# Reading the changes in a minibinder designed against YbeY

The target is the endoribonuclease YbeY from Legionellales.

Target sequence: MLCGLLSSHHKMQCDTRLYRKLLRLMKAPTIDLLHHTSSVVGPTLSLLNDWINAACNIAEPITQSDPSINKTLTVVITHHDAMVELNHTFRQKDRSTNVLSFPDEPLPGEIPSSWGDVVFCHETIEIEAEDLQIPVMHHYAHLTVHGWLHLLGYDHENDKDASIMESLETKILHTLGIPNPY

Starting binder sequence: MALRELSREAEEILRRQLRRFVERRGLGREAQRIVRGRNFRRFVRRVRRSPDRLSERELEIARHLLFILTRARH

Predicted complex (target, then binder):
């Protein structure tokens, strides 16, 4: 078994493009988890790391960046009224939502020290999970992957982009044992 | 894009990203002071009311602030 594995790696070394692709793994971010709620709610840091690590094994940034650079991800879990204010300020909508992503703008030729922020509204996520009849942590996992893909540059402005993004989300969640949310 | 009184949550996000922008661009201590604490709310008011009076350094920060306001994704 080990000799067969070494033989496979020797062949891959002869094709340097394939070998580099197999060795280029995206470095998972350092997660800074903040609670802006009256109590500690939502996923633990350990769960967030599990979900983000799974995403990093499958999805790469659309922007050109050095995947070996360690960056931060700020995750904020907030409450209804705060999310209404955020959604109004940044998206001109007078209602809450489940998650918002705030990408940090990279400078030309520079890798930023941060991917940005993902902000969750716990109350909205609980209501949605109940309506969908799924575990709240499965819903959080999907929204975490979704928000993370936005920070990587994915979007769903047209049907083609939406299909790509949803396919990545489904694939990542599958590795976590979480059912297809679509 | 309406720049109005910011909630605490919005202010925290904007300042976090603007502080990193100022640092990455090496804009100096005056720029760092603008994006911290109570100076930030005054700066936002100046951007809204008197954009013609902003320095080149302040304009760079203001343009990035307005850019951040367009970047939220759902």
């Amino acid at each position: 078994m080990l000799c067969g594995l070494l033989s496979s790696h020797h062949k891959m070394q002869c094709d340097t493009r394939l070998y580099r692709k197999l060795l280029r793994l995206m470095k998972a971010p350092t997660i800074d988890l903040l609670h802006h709620t009256s109590s500690v709610v939502g996923p633990t840091l350990s769960l967030l790391n599990d979900w983000i690590n799974a995403a990093c094994n499958i999805a790469e940034p659309i922007t050109q960046s050095d995947p070996s650079i360690n960056k931060t991800l700020t995750v904020v879990i907030t409450h209804h009224d705060a999310m209404v204010e955020l959604n109004h300020t940044f998206r001109q909508k007078d209602r809450s939502t489940n998650v918002l992503s705030f990408p940090d703008e990279p400078l030309p030729g520079e890798i930023p020290s941060s991917w940005g922020d993902v902000v969750f509204c716990h109350e909205t996520i609980e209501i949605e999970a109940e309506d969908l009849q799924i575990p709240v942590m499965h819903h959080y996992a999907h929204l975490t992957v979704h928000g993370w893909l936005h920070l990587l540059g994915y979007d769903h402005e047209n049907d083609k982009d939406a299909s790509i993004m949803e396919s990545l989300e489904t694939k990542i969640l599958h590795t976590l044992g979480i059912p297809n949310p679509y | 894009m309406a720049l109005r009184e910011l909630s605490r949550e919005a202010e925290e996000i904007l300042r976090r990203q603007l502080r990193r922008f100022v640092e990455r661009r090496g804009l100096g201590r005056e720029a760092q002071r603008i994006v911290r604490g109570r100076n930030f709310r005054r700066f936002v008011r100046r951007v809204r009311r008197s954009p013609d009076r902003l320095s080149e350094r302040e304009l760079e920060i203001a343009r990035h602030l307005l850019f951040i306001l367009t970047r939220a994704r759902h």

Everything said here about binding, structures and outcomes alike, comes from computational prediction rather than measurement.

## 1. p.Phe21Glu

The p.Phe21Glu change is predicted to diminish binding severely. Neither side chain at this position in the binder's first helix holds a steady contact with the target. Elsewhere, binder Arg71 and Arg73 settle against target Pro103, while binder Ala72 loses target Arg91. The phenylalanine may support the binder's own fold, a job that charged glutamate would do poorly.

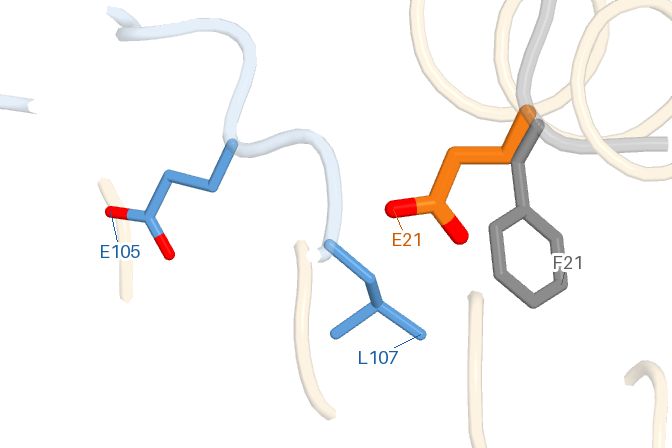
The p.Phe21Glu change near target Glu105 and Leu107, with the old side chain in gray, the new one in orange and target residues in blue. These views use one predicted model apiece and draw its polar contacts as dashes; some don't hold up in repeat predictions, and the text doesn't count them.

## 2. p.Phe67Arg

With p.Phe67Arg, the design ranks about level with the running best, still the starting design. In the binder's fourth helix, phenylalanine only grazes target Glu105, whereas arginine lies against target Leu107. Binder Gln17 gains a hydrogen bond to target Asp117, and binder Phe21 reaches target Glu110. These additions bring no clear advantage, so Phe67 stays.

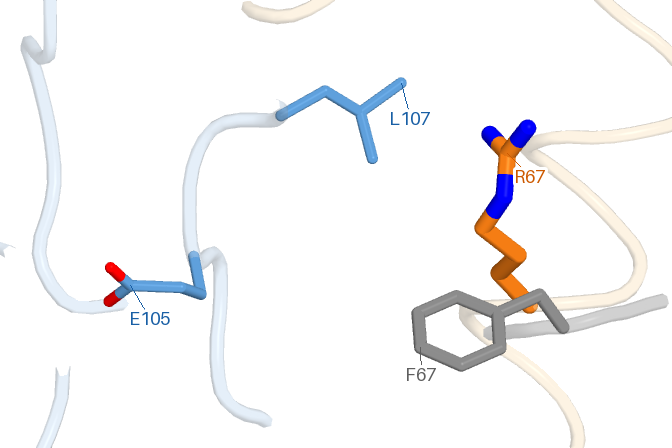
Binder p.Phe67Arg beside target Glu105 and Leu107.

## 3. p.His64Ile

The modelled interface deteriorates with p.His64Ile. Neither residue at this fourth-helix position engages the target steadily, and binder Arg71 and Arg73 actually gain packing against target Glu105 and Pro103, respectively. The contacts do not explain the decline.

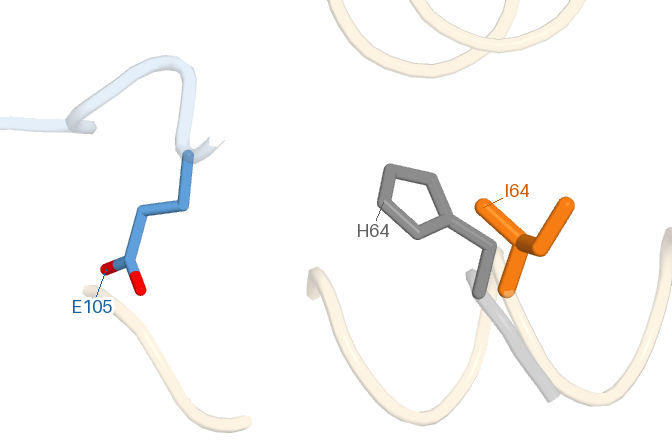
Binder p.His64Ile with target Glu105.

## 4. p.Arg25Tyr

The p.Arg25Tyr mutant ranks far worse than the running best. Arginine, in the binder's first helix, just brushes target Leu107, while tyrosine rests against both Leu107 and Glu110. This target loop is rich in acidic residues, so a flexible, positive side chain may be worth more here than added packing.

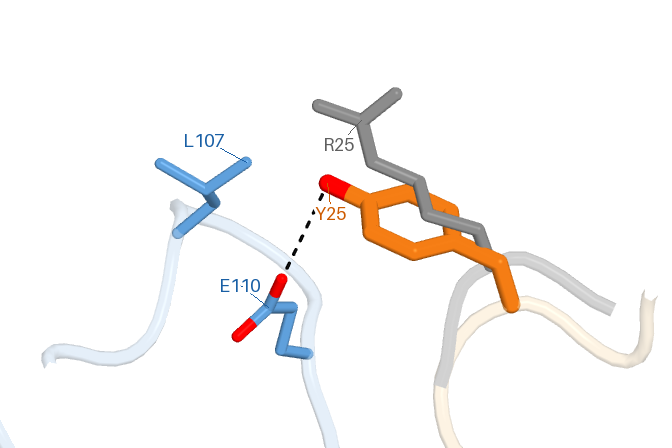
Binder p.Arg25Tyr next to target Leu107 and Glu110.

## 5. p.Ala72Phe

A large drop in predicted binding follows p.Ala72Phe. Alanine in the binder's C-terminal loop already nestles against target Phe90, Arg91 and Phe102, and the ring finds no new partner. Its neighbours adjust: binder Arg73 meets target Pro103, and binder His74 meets target Leu100 but loses its hydrogen bond to target Asn98. The space probably suits a methyl group, with anything this bulky displacing the tail.

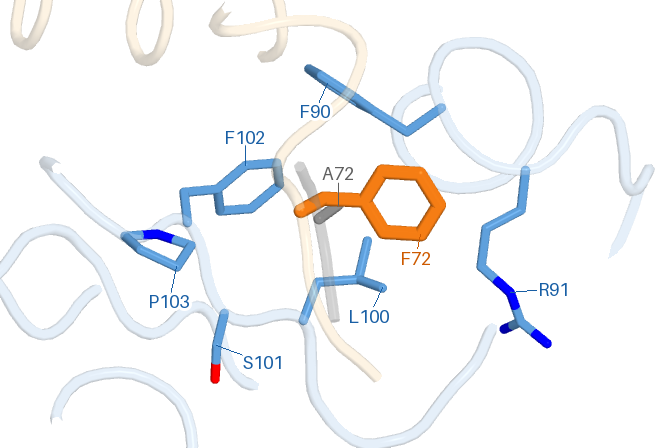
Binder p.Ala72Phe among target Phe90, Arg91 and Leu100 through Pro103.

## 6. p.Arg25Ile

The p.Arg25Ile change is predicted to diminish binding, though less drastically than tyrosine at the same position. Isoleucine turns the arginine's glancing contact with target Leu107 into proper packing. Both replacements thus add packing and remove a positive charge, which suggests that the charge is the more useful feature.

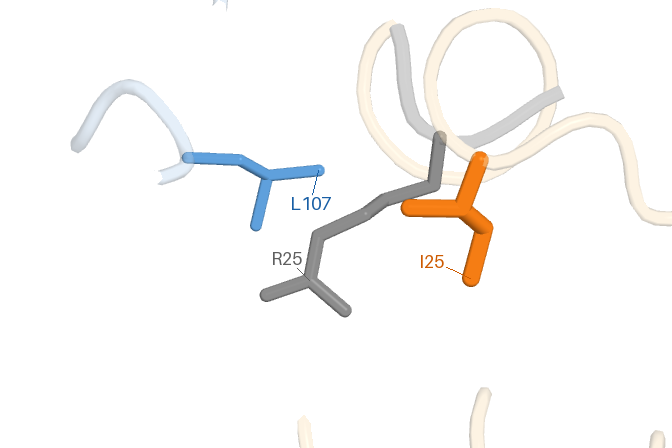
Binder p.Arg25Ile beside target Leu107.

## 7. p.Glu5Asn

The modelled interface improves with p.Glu5Asn, and this mutant becomes the running best. Position 5 lies in the binder's N-terminal loop, where neither residue makes a lasting target contact, so contacts cannot account for the gain. Removing a negative charge might help against an acidic target surface, but that is conjecture.

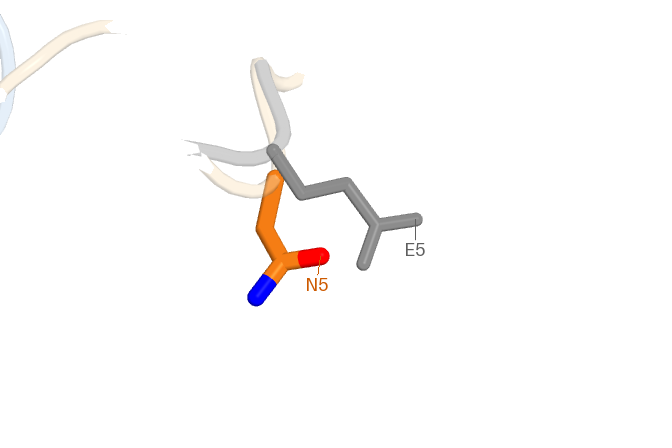
Binder p.Glu5Asn, with no target residue near enough to be drawn.

## 8. p.Leu69Ile

Against the new running best, which carries Asn5, p.Leu69Ile ranks much worse. Both isomers pack against target Phe90 from the binder's fourth helix. Binder Arg20 gains a hydrogen bond to target Thr74 and a salt bridge to target Asp117, but binder Ala72 loses target Arg91. Isoleucine branches closer to the backbone than leucine, so the fit here seems to depend on shape as well as hydrophobicity.

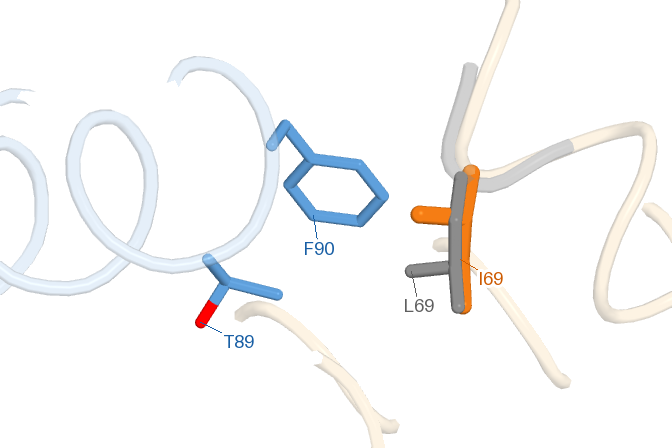
Binder p.Leu69Ile facing target Thr89 and Phe90.

## 9. p.Leu69Tyr

With p.Leu69Tyr, the modelled interface deteriorates sharply. Tyrosine retains leucine's contact with target Phe90 and extends to target Thr89. As with isoleucine, binder Arg20 picks up target Thr74 and Asp117 while binder Ala72 parts from target Arg91. The shared rearrangement suggests that leucine's shape helps seat the nearby tail.

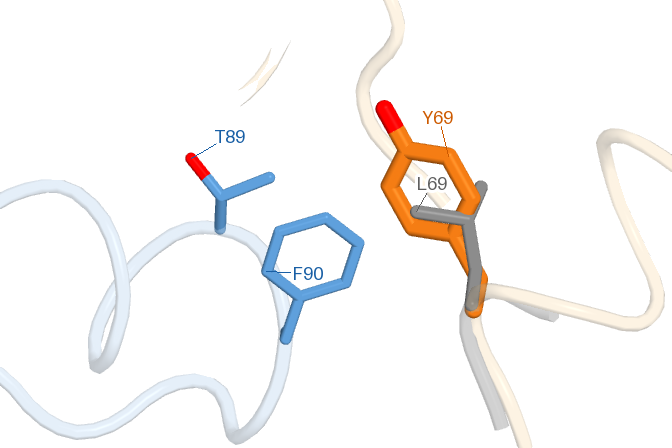
Binder p.Leu69Tyr facing target Thr89 and Phe90.

## 10. p.Leu6Val

The p.Leu6Val mutant ranks worse than the running best. Leucine in the binder's N-terminal loop lightly touches target Thr89; the shorter valine has no steady partner, and binder Ala10 packs against Thr89 instead. Leucine's reach may matter, although so faint a contact is a thin explanation.

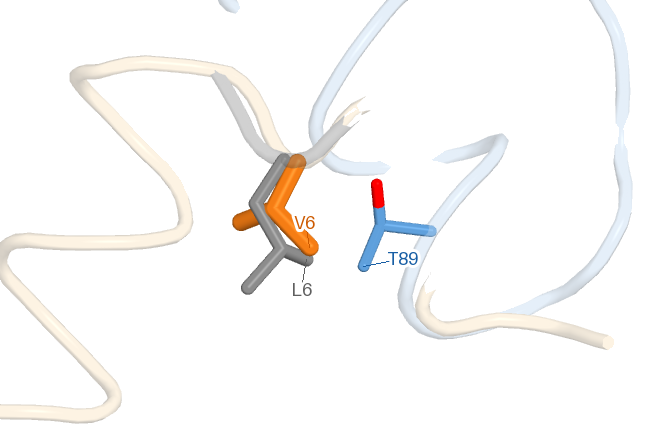
Binder p.Leu6Val near target Thr89.

## 11. p.Glu12Tyr

Predicted binding is essentially unchanged by p.Glu12Tyr. Glutamate in the binder's first helix hydrogen-bonds to target His36, whereas tyrosine leans against that histidine. Binder Glu9 also loses its hydrogen bond to target Thr78. Packing may roughly compensate for the lost polar contacts, and Glu12 is retained.

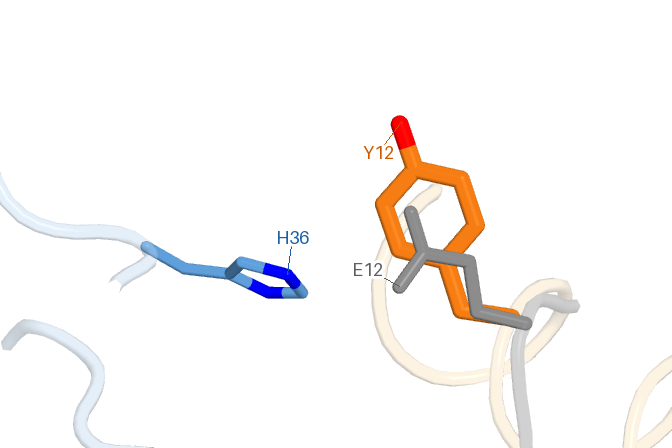
Binder p.Glu12Tyr beside target His36.

## 12. p.Ser7His

The p.Ser7His change leaves the ranking about where it was. Serine in the binder's N-terminal loop rests against target Glu85, and histidine adds target Ala82. There appears to be room for a larger polar residue but little reward for it, so Ser7 stays.

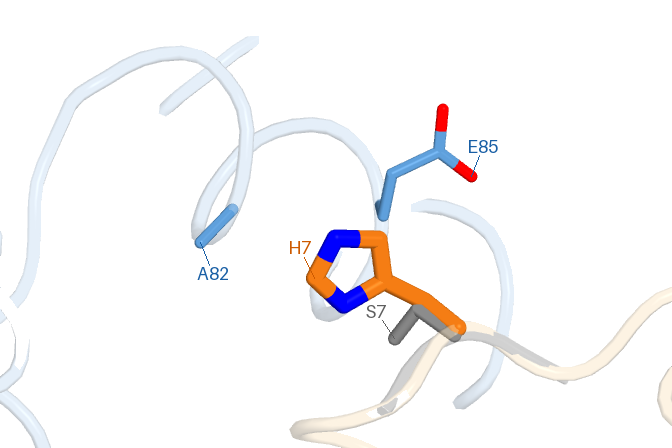
Binder p.Ser7His with target Ala82 and Glu85.

## 13. p.Glu9Gln

The modelled interface holds steady with p.Glu9Gln, which is not carried forward. Glutamate in the binder's first helix hydrogen-bonds to target His36 and Thr78 and packs against His36, Ala82 and Leu86. Glutamine keeps all of this except the Leu86 contact. The negative charge therefore seems dispensable, though removing it is no gain in itself.

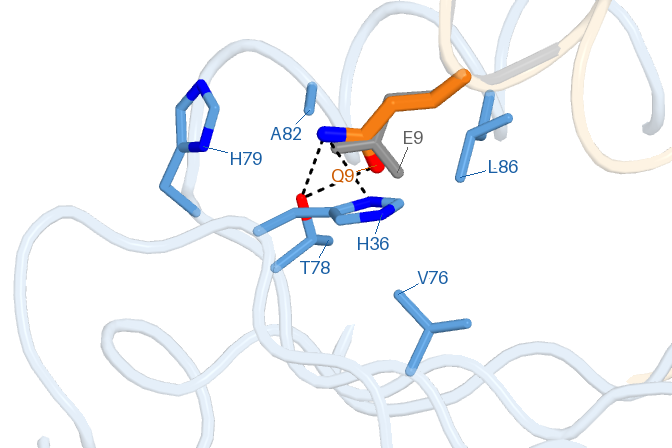
Binder p.Glu9Gln surrounded by target His36, Val76, Thr78, His79, Ala82 and Leu86.

## 14. p.Gln17Tyr

The p.Gln17Tyr change is predicted to diminish binding. Glutamine, midway along the binder's first helix, hydrogen-bonds to the backbone of target Phe102 and lies against target Asp104. Tyrosine preserves both interactions, adds a backbone hydrogen bond at target Asp117 and packs against target Phe102 and Pro103. Binder Ala10 also contacts target Thr89. These gains do not explain the outcome; perhaps the rigid ring fits less comfortably than a slender amide.

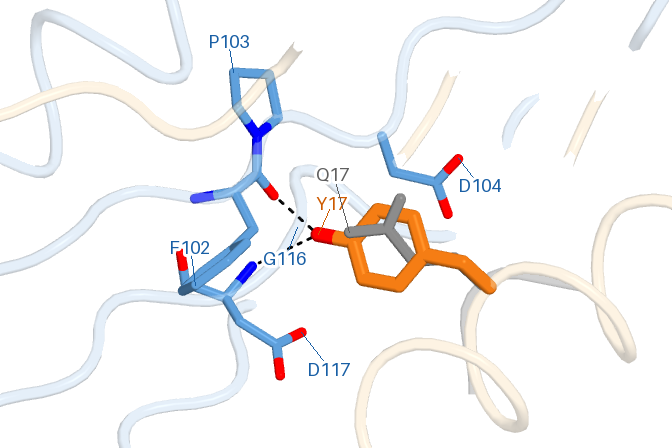
Binder p.Gln17Tyr among target Phe102, Pro103, Asp104, Gly116 and Asp117.

## 15. p.Glu9Leu

The p.Glu9Leu change is predicted to boost binding, and it joins Asn5 in the running best. Leucine gives up glutamate's hydrogen bonds and its contacts with target His36 and Ala82, packing instead against target Val76, Thr78 and Leu86. Farther along the helix, binder Arg24 gains target Ile111 and binder Arg16 slips off target Thr74. Since neutral glutamine made little difference, the benefit probably comes from matching a hydrophobic side chain to a largely nonpolar patch.

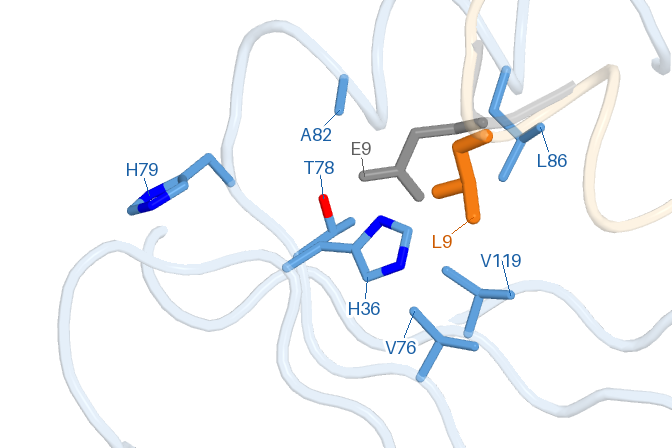
Binder p.Glu9Leu among target His36, Val76, Thr78, His79, Ala82, Leu86 and Val119.

## 16. p.His74Asn

The p.His74Asn mutant ranks much the same as the running best, so His74 remains. At the binder's C terminus, both residues pack against target Arg91, hydrogen-bond to target Thr97 and use their backbone to bond with target His146, His150 and His156. Asparagine gives up packing against Thr97 and trades a hydrogen bond to target Asn98 for one to the backbone of target Val99. The anchoring appears to depend more on the backbone than on the ring.

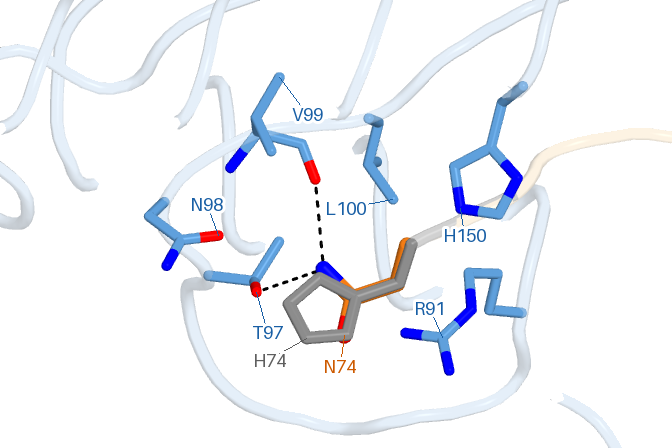
Binder p.His74Asn with target Arg91, Thr97 through Leu100 and His150.

## 17. p.Ala2Pro

Little happens to predicted binding with p.Ala2Pro, and it is not kept. Alanine and proline alike only skim target Thr89. Proline restricts the backbone, but the start of the binder's N-terminal loop seems to tolerate that.

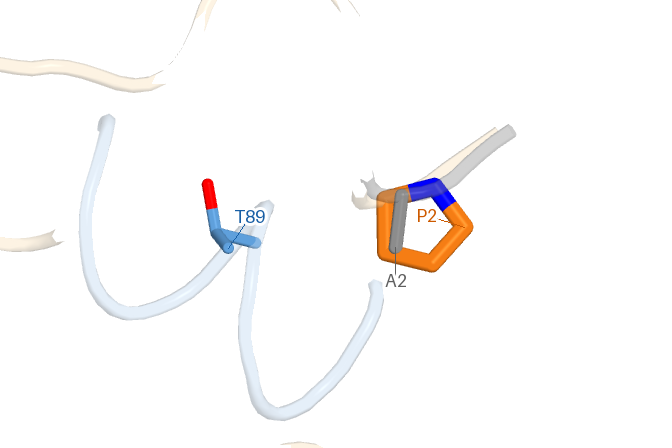
Binder p.Ala2Pro near target Thr89.

## 18. p.Ala10Leu

The modelled interface deteriorates greatly with p.Ala10Leu. Alanine in the binder's first helix sits just within reach of target Leu86, Thr89 and Phe90, and leucine presses against them all. Binder Leu9 then loses target Val76, binder Leu14 loses target Phe90, and binder Gln17 loses its hydrogen bond to the backbone of target Pro103. New contacts from binder Arg16 to target Thr74 and from Gln17 to target Asp117 do not make up for this. The extra bulk probably wedges the helix out of position.

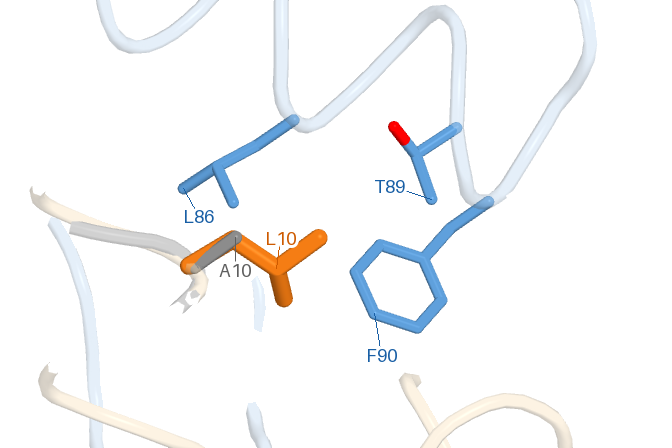
Binder p.Ala10Leu against target Leu86, Thr89 and Phe90.

## The best design and what the target asks for

The best design overall is p.Glu5Asn + p.Glu9Leu. It ranks better than the starting design, and its interface is predicted with confidence.

Final binder sequence: MALRNLSRLAEEILRRQLRRFVERRGLGREAQRIVRGRNFRRFVRRVRRSPDRLSERELEIARHLLFILTRARH

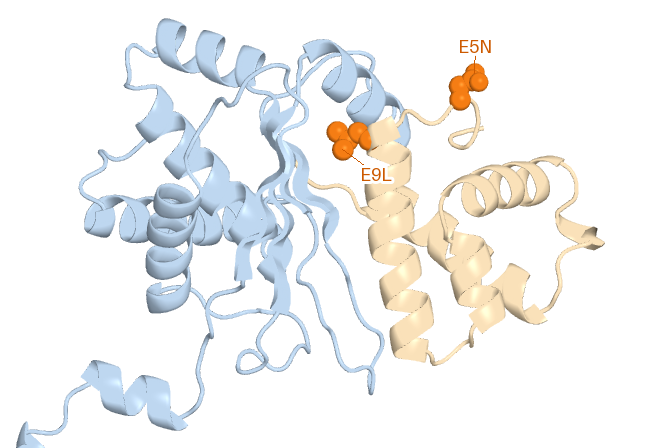
The whole final complex, with the target in pale blue, the binder in pale orange and the side chains that differ from the start as orange spheres.

The predictions favor a closely fitted hydrophobic centre. Binder Leu9 covers target Val76, Thr78 and Leu86, binder Ile13 meets target Leu86 and Phe102, and binder Leu14 and Leu69 share target Phe90. Leucine is preferred at binder positions 9 and 69, and small alanine at 10 and 72.

Around this centre, the models pair positive side chains with the target's acidic residues: binder Arg16 with Asp117, Arg20 with Asp104, Arg24 with Asp104 and Glu110, Arg25 with Glu110, and Arg71 with Glu105. Of these arginines, only Arg25 was varied. Backbone hydrogen bonds complete the interface, joining binder Gln17 to the main chain of target Phe102 and Pro103, binder Arg73 to target Ser101, and the binder's last residue to target His146, His150 and His156.

Binder positions 2, 7, 12, 67 and 74 tolerate the alternatives tried. Away from steady target contact, the predictions favor Asn5 and the original Leu6, Phe21 and His64. They argue against bulk at binder positions 10, 17 and 72, reshaping Leu69, and exchanging the charge of Arg25 for packing, even when such changes add contacts.